The target is the ribonuclease P protein component from Katanobacteria.

Target sequence: MLAKNNRIRTRFEFDKVRKFGRQYKSRFFYMYAVRVQEFNGVWDIGEETRVGFIVSNKFDKSAVVRNKVKRRFRECLRANFAQVSRGWWIVFHPRKLSLEAEYAEICADIAKVLQELPVSR

Starting binder: HGYFAPEDLRSLEDLRRAFDELEARVGEFGRAEVRALKAEMEAGYLRKMRTLSPAEARRQFRRLFRDLYFDFVMDAKRAQAQ

Co-folded model of the target and the binder:
Amino acid sequence: MLAKNNRIRTRFEFDKVRKFGRQYKSRFFYMYAVRVQEFNGVWDIGEETRVGFIVSNKFDKSAVVRNKVKRRFRECLRANFAQVSRGWWIVFHPRKLSLEAEYAEICADIAKVLQELPVSR
Amino acid sequence: HGYFAPEDLRSLEDLRRAFDELEARVGEFGRAEVRALKAEMEAGYLRKMRTLSPAEARRQFRRLFRDLYFDFVMDAKRAQAQ
């Protein structure tokens, strides 16, 4: 589980990352990421990387299934969090194929997509 | 806190002032859109005041305005960077 200051928690935050972030794609998820510096002068409340997860009812109607998927993604991200530079807000949106995937497959794709984030100069 | 719309949208006058500030902030990259939205939001505010408690109307409107303010300022900022 990520520390409190590394989690996106509000609908407003989720919405703005999805609207203004760049989409990255995997067979198991979509990832939206925005560099916090883009919010300078509008919303500049820190430099810690924050991550959130959205699993909609369309993914699966069972809250138990949705919570299990969230937990798996959180665990994969925690294992890869050291490689993520500061200053990013990131939202993961699991795709249905992740229900059939092995944990190691999901983690490998998360690590790969995180490496696609632009390196800060 | 210092990075988007003011918290005090207690009256129609506050609403008008907030939209004037937004118009100035976005400049040429959003002025027409802000002016059009101002008229629509004034009408919407008056309708909410007739159907909701003043406190609930203010909360709903403040939330909507914060979303709009953020988006217009971001869009203007990105347009200026082109």

All structures and binding changes here are computed predictions, not measurements.

## Mutant 1: Met74

Provided the binder carries Met74 to Leu, its predicted hold on the target loosens sharply. In helix 3, methionine lies against target Phe20, Glu38, Phe39 and Val42; with leucine, no reliable pose emerges. A shorter, branched side chain may fit this largely nonpolar patch poorly. The starting design remains the incumbent.

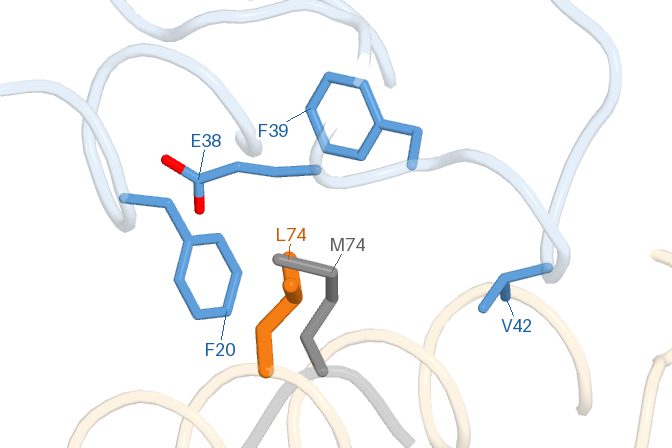
Met74 to Leu, with the old side chain gray, the new one orange, and target Phe20, Glu38, Phe39 and Val42 blue. The close-ups each come from a single predicted structure, whose polar contacts are dashed; the text goes by what most predictions agree on, which may be fewer bonds.

## Mutant 2: Gly30 and Pro54

Incorporating Gly30 to Ser and Pro54 to Asp greatly boosts predicted affinity, and this mutant becomes the incumbent. Neither loop position steadily touches the target, before or after. The pose shifts, separating binder Arg25, Asp67 and Met74 from target Gly41, Phe12 and Glu38, respectively. These losses do not explain the gain. Altered loop flexibility might, but neither swap can be credited alone.

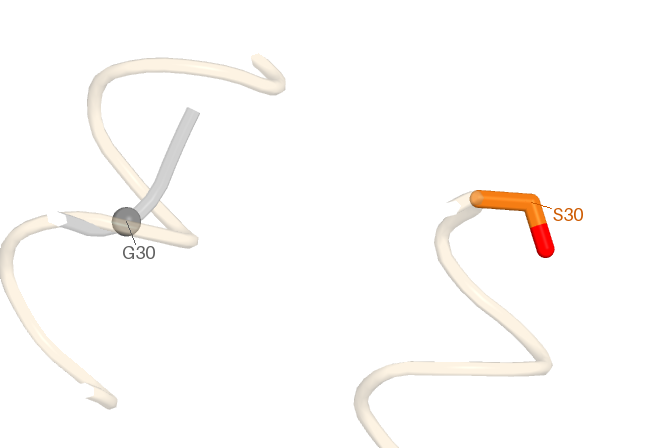
Gly30 to Ser, with the old binder overlaid on the new pose and no target residue close enough to draw.

## Mutant 3: Phe70

The modelled interface after Phe70 to Gln is far less stable, so the incumbent stays. This helix 3 ring nestles among target Phe12, Lys16, Phe20, Val36, Phe39 and Trp89. With glutamine the binder cannot be placed confidently, probably because a polar amide fills an aromatic pocket poorly.

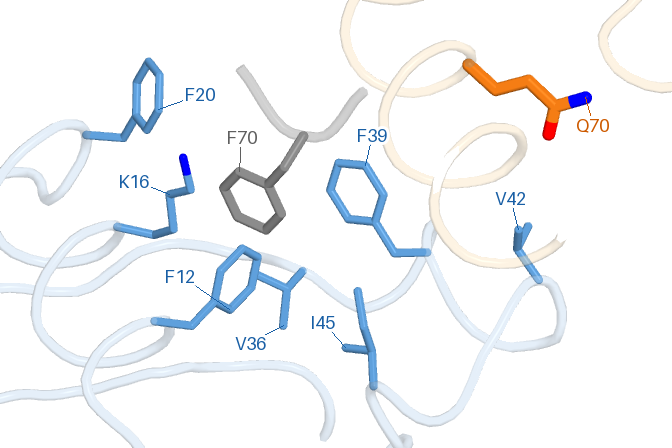
Phe70 to Gln, overlaid on the earlier pose among target residues including Phe12, Phe20, Val36 and Phe39.

## Mutant 4: Asp71 and Met74

The verdict on Asp71 to Trp with Met74 to Lys is much weaker predicted binding. In helix 3, Asp71 forms salt bridges with target Lys16 and Lys19, while Met74 meets target Phe20 and Phe39. The mutant docks differently: Trp71 lies against target Arg11, Phe12 and Asp15, hydrogen bonding to the last, and Lys74 has no steady partner. Lost charge pairing and lost nonpolar packing could both contribute. Neither swap is kept.

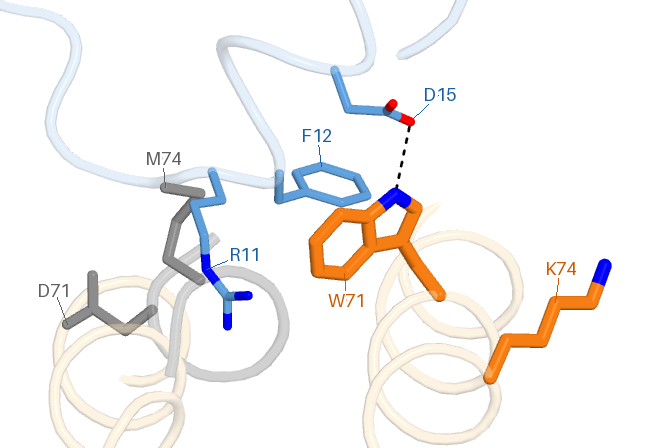
Asp71 to Trp and Met74 to Lys, with target Arg11, Phe12 and Asp15 and the old binder overlaid on the new pose.

## Mutant 5: Asp54 and Lys77

Owing to Asp54 to Pro and Lys77 to Arg, the modelled complex weakens greatly, and both are dropped. The first restores the original loop residue at a site without steady target contact. The second alters the helix 3 lysine paired with target Glu38. Arginine keeps the charge, but with no dependable pose, its shape and the loop reversal are both suspects.

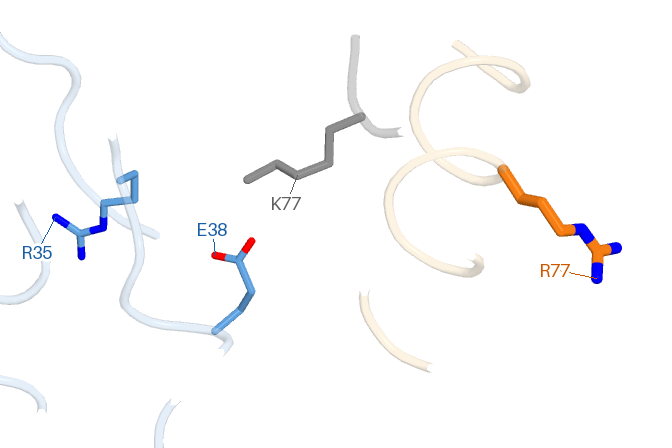
Lys77 to Arg, overlaid on the earlier pose beside target Arg35 and Glu38.

## Mutant 6: Glu42 and Tyr45

With Glu42 to Ile and Tyr45 to Leu present, the binder's hold is expected to loosen markedly. In helix 2, Glu42 rests on target Val42 and Tyr45 grazes target Trp43. Neither replacement keeps a steady contact, although binder Met74 regains target Glu38. Helix 2 may matter more than its light contacts suggest. The incumbent stands.

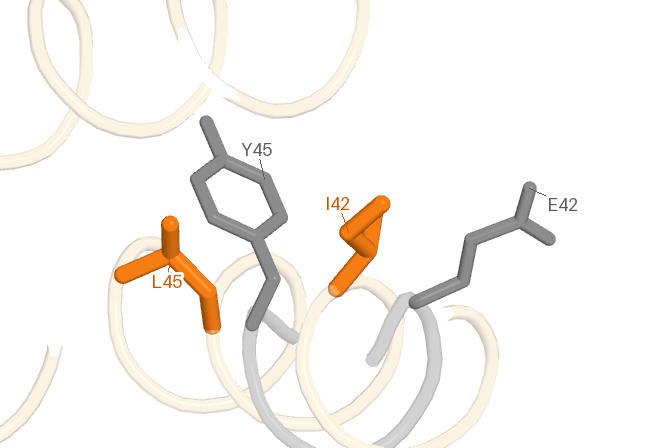
Glu42 to Ile and Tyr45 to Leu, with the old binder overlaid on the new pose and no target residue in range.

## Mutant 7: Asp71 and Met74

Incorporating Asp71 to Gln and Met74 to Val sharply reduces predicted affinity, and the pair is discarded. No trustworthy pose remains. Neutral glutamine cannot reproduce the salt bridges to target Lys16 and Lys19, and valine may be too short to reach target Phe20 and Phe39 from helix 3. Either could account for the loss.

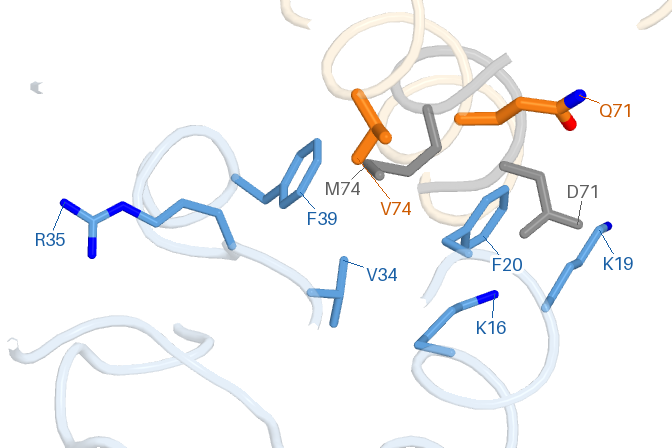
Asp71 to Gln and Met74 to Val, with target residues including Lys16, Lys19, Phe20 and Phe39.

## Mutant 8: Arg62 and Asp67

After Arg62 to Ser and Asp67 to Glu, both in helix 3, the interface is predicted to be less stable. Serine gives up arginine's glancing contact with target Trp43 and Asp44. Glutamate preserves the salt bridge to target Lys16 and reaches target Phe12, but also approaches the like charge of target Asp15. Repulsion or the missing arginine may be responsible, and neither swap carries forward.

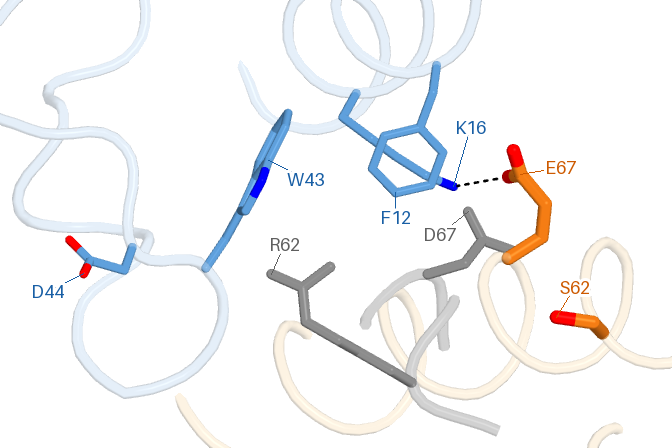
Arg62 to Ser and Asp67 to Glu, with target Phe12, Lys16, Trp43 and Asp44.

## Mutant 9: Asp67

For Asp67 to Ser, the verdict is essentially unchanged predicted binding. The salt bridge to target Lys16 gives way to hydrogen bonds with the same lysine, one involving backbone. A small polar residue therefore seems sufficient here, even without a charge. The incumbent keeps Asp67.

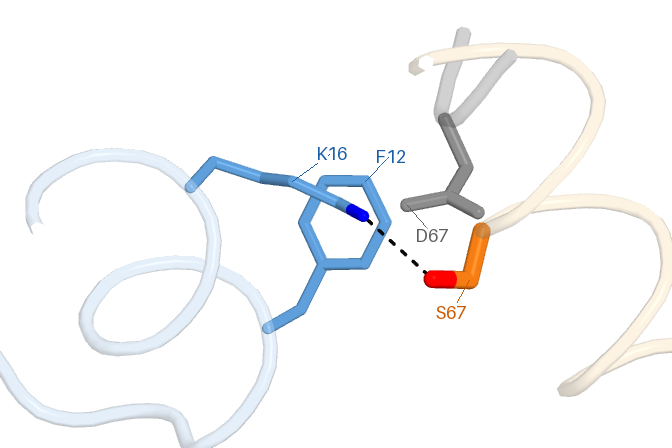
Asp67 to Ser beside target Phe12 and Lys16.

## Mutant 10: Arg62

Owing to Arg62 to Lys, the computed complex weakens greatly, so arginine stays. Its faint contact with target Trp43 and Asp44 disappears and the pose shifts, bringing binder Tyr3 onto target Val42 and binder Met74 onto target Glu38. Positive charge alone appears insufficient. Arginine's flat guanidinium group may suit the tryptophan, though so light a contact hardly explains so large a loss.

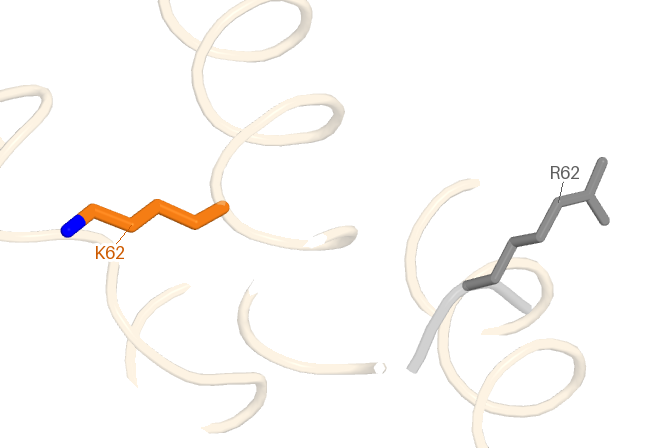
Arg62 to Lys, with the old binder overlaid on the new pose and no target residue near enough to show.

## Mutant 11: Tyr45 and Tyr69

Provided Tyr45 to Glu and Tyr69 to Trp are present, the predicted hold loosens severely. In the incumbent, Tyr45 brushes target Trp43, and Tyr69 in helix 3 leans on target Phe39 and Trp43. The mutant's placement is uncertain. A new charge or a bulkier ring could disturb this aromatic cluster, and both tyrosines are retained.

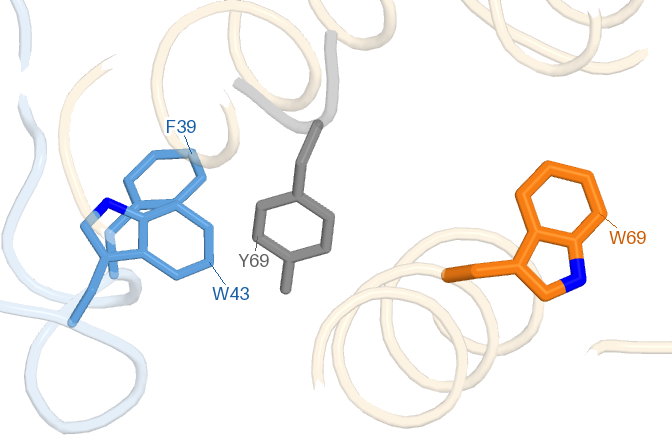
Tyr69 to Trp, overlaid on the earlier pose beside target Phe39 and Trp43.

## Mutant 12: Val73

Incorporating Val73 to Phe reduces predicted affinity, and valine stays. This helix 3 position trades target Phe39 for target Val42, suggesting that the ring does not fit where valine sits. Binder Lys38 and Lys77 gain hydrogen bonds to the target backbone at Gly41 and Gln37, respectively, and Met74 meets target Glu38, but these additions do not compensate.

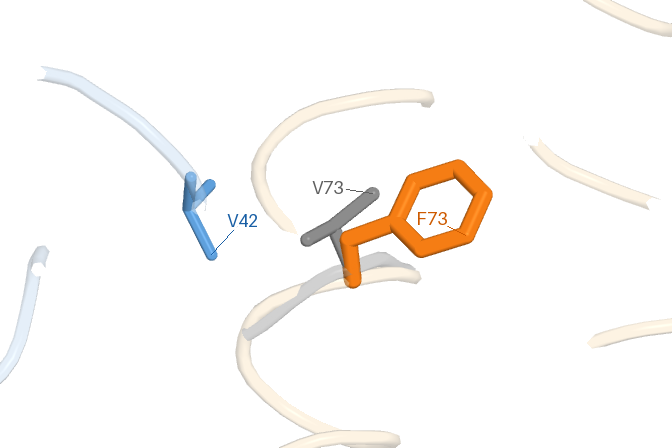
Val73 to Phe beside target Val42, with the old binder overlaid on the new pose.

## Mutant 13: Arg78

The modelled interface after Arg78 to Val is about as stable as before. Near the end of helix 3, arginine lies against target Phe20 and hydrogen bonds to its backbone; valine does neither. New contacts may offset this: binder Lys38 bonds to the backbone of target Glu38, and binder Tyr45 and Leu46 reach target Val42. The swap is not adopted.

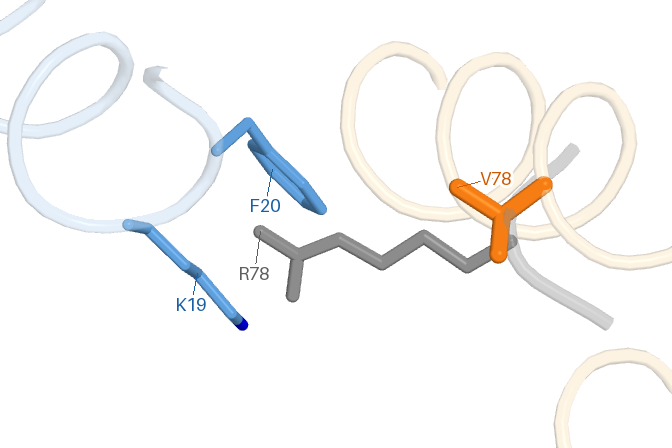
Arg78 to Val beside target Lys19 and Phe20.

## Mutant 14: Asp67 and Phe70

The verdict on Asp67 to Arg with Phe70 to Tyr is greatly reduced predicted binding, with no reliable pose. Arginine puts a like charge where aspartate pairs with target Lys16. Tyrosine adds a hydroxyl to the ring in the target's aromatic pocket, where it may lack a partner. Their effects cannot be separated, and the incumbent stands.

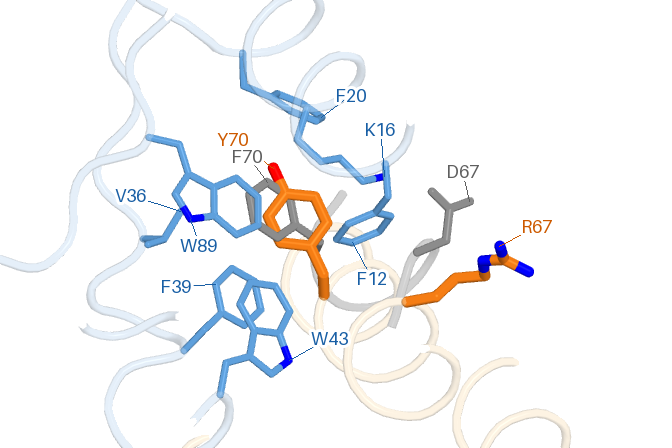
Asp67 to Arg and Phe70 to Tyr, with target residues including Phe12, Lys16, Phe20, Phe39 and Trp89.

## Mutant 15: Ala76

Owing to Ala76 to Val, the predicted complex strengthens, and Val76 joins Ser30 and Asp54 in the incumbent. Neither residue at this helix 3 site steadily touches the target. Elsewhere, binder Tyr45, Arg66 and Lys77 gain packing against target Val42, Ile45 and Glu38, respectively, while binder Arg78 loses its hydrogen bond to the backbone of target Phe20. The benefit seems indirect, perhaps through how the helices settle together.

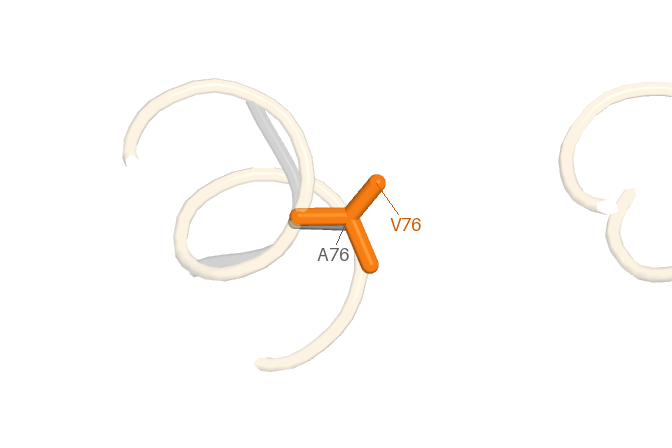
Ala76 to Val, with no target residue close enough to draw.

## Mutant 16: Tyr45

With Tyr45 to Trp in place, the binder's predicted hold loosens sharply. Tyrosine now rests on target Val42 and Trp43 and hydrogen bonds to the latter; tryptophan makes no steady contact. The pose shifts, parting binder Glu42 from target Val42, and binder Phe65 and Arg66 from target Trp43. Binder Phe70 picks up both target residues and Asp71 packs against target Lys19, without recovering the loss. The larger ring may not fit, and tyrosine stays.

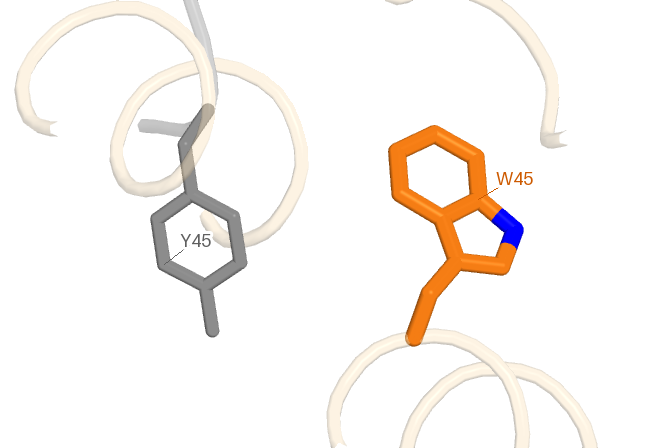
Tyr45 to Trp, with the old binder overlaid on the new pose and no target residue in range.

## Mutant 17: Tyr45

Incorporating Tyr45 to Arg greatly reduces expected affinity and leaves the pose unresolved. A flexible, charged side chain probably cannot replace the phenol ring's packing and hydrogen bonding at the target's Val42 and Trp43 loop. The incumbent is unchanged.

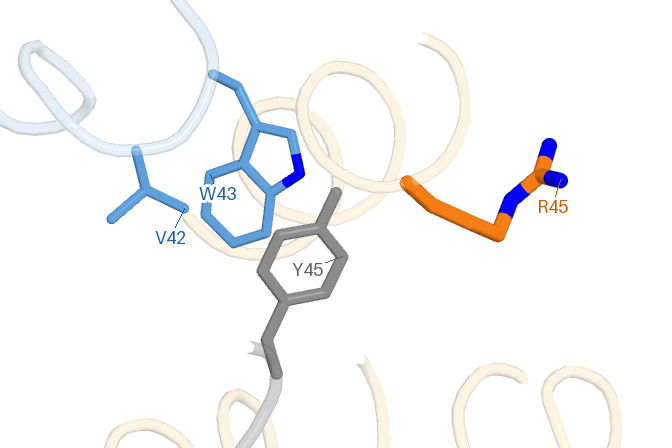
Tyr45 to Arg, overlaid on the earlier pose beside target Val42 and Trp43.

## Mutant 18: Arg66 and Val73

The interface after Arg66 to Val and Val73 to Leu is computed to be less stable. Val66 keeps arginine's contacts with target Phe12 and Trp43 but misses target Ile45. Leu73 keeps target Phe39 but loses target Glu38. Thinner packing at either helix 3 site could explain the decline, and neither swap is kept.

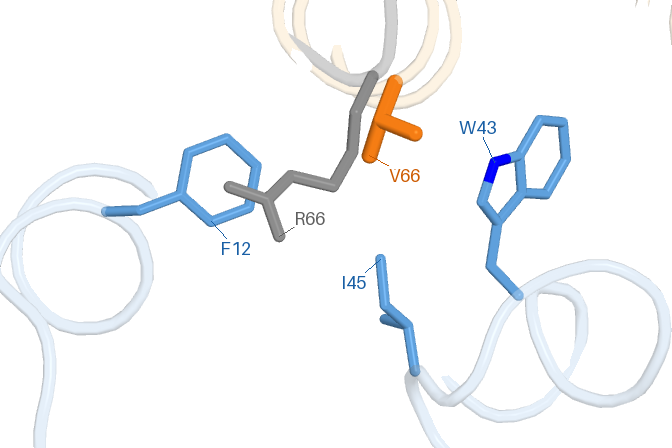
Arg66 to Val with target Phe12, Trp43 and Ile45.

## Mutant 19: Tyr45

The verdict on Tyr45 to Leu alone is reduced predicted binding, so tyrosine remains. Leucine loses the contacts with target Val42 and Trp43, and the pose shifts with the same gains and losses seen for tryptophan. Nonpolar character alone seems inadequate here, though the contacts do not explain why leucine costs less than tryptophan.

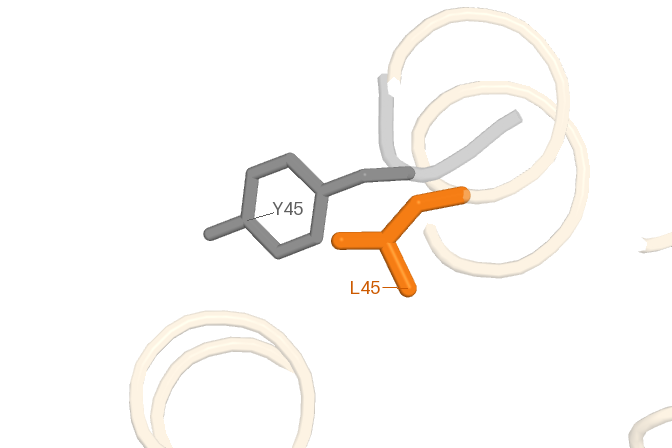
Tyr45 to Leu, with the old binder overlaid on the new pose and no target residue near enough to show.

## What the predictions favor

The best design is mutant 15, which carries Gly30 to Ser, Pro54 to Asp and Ala76 to Val. Its interface is confidently modelled, and it is predicted to bind far better than the start.

Final binder: HGYFAPEDLRSLEDLRRAFDELEARVGEFSRAEVRALKAEMEAGYLRKMRTLSDAEARRQFRRLFRDLYFDFVMDVKRAQAQ

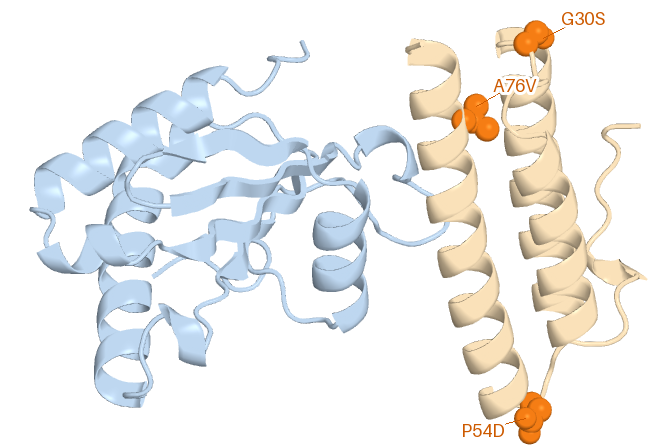
The final complex, with the target pale blue, the binder pale orange and side chains that differ from the start as orange spheres.

The predictions favor a nonpolar core on binder helix 3: Phe70 in the target's aromatic pocket, flexible Met74 against target Phe20 and Phe39, and compact Val73 beside target Phe39. Complementary charges border it, with Asp71 facing target Lys16 and Lys19 and Lys77 facing target Glu38, although neither is tested alone. Binder position 67 tolerates serine, and position 78 tolerates valine.

They also favor enclosing target Trp43 with binder Tyr45, Arg62, Phe65, Arg66 and Tyr69. Tyrosine, offering both a ring and a hydroxyl, outperforms every replacement tried at 45, and lysine does not substitute for Arg62.

Other single swaps to avoid are glutamine at 70, phenylalanine at 73 and leucine at 74. Paired swaps also caution against long charged residues at 67 and against removing the acid at 71. Ser30 with Asp54, and Val76, are worth keeping: the predicted gains come from these sites without steady target contact, while the contacting residues stay as they are.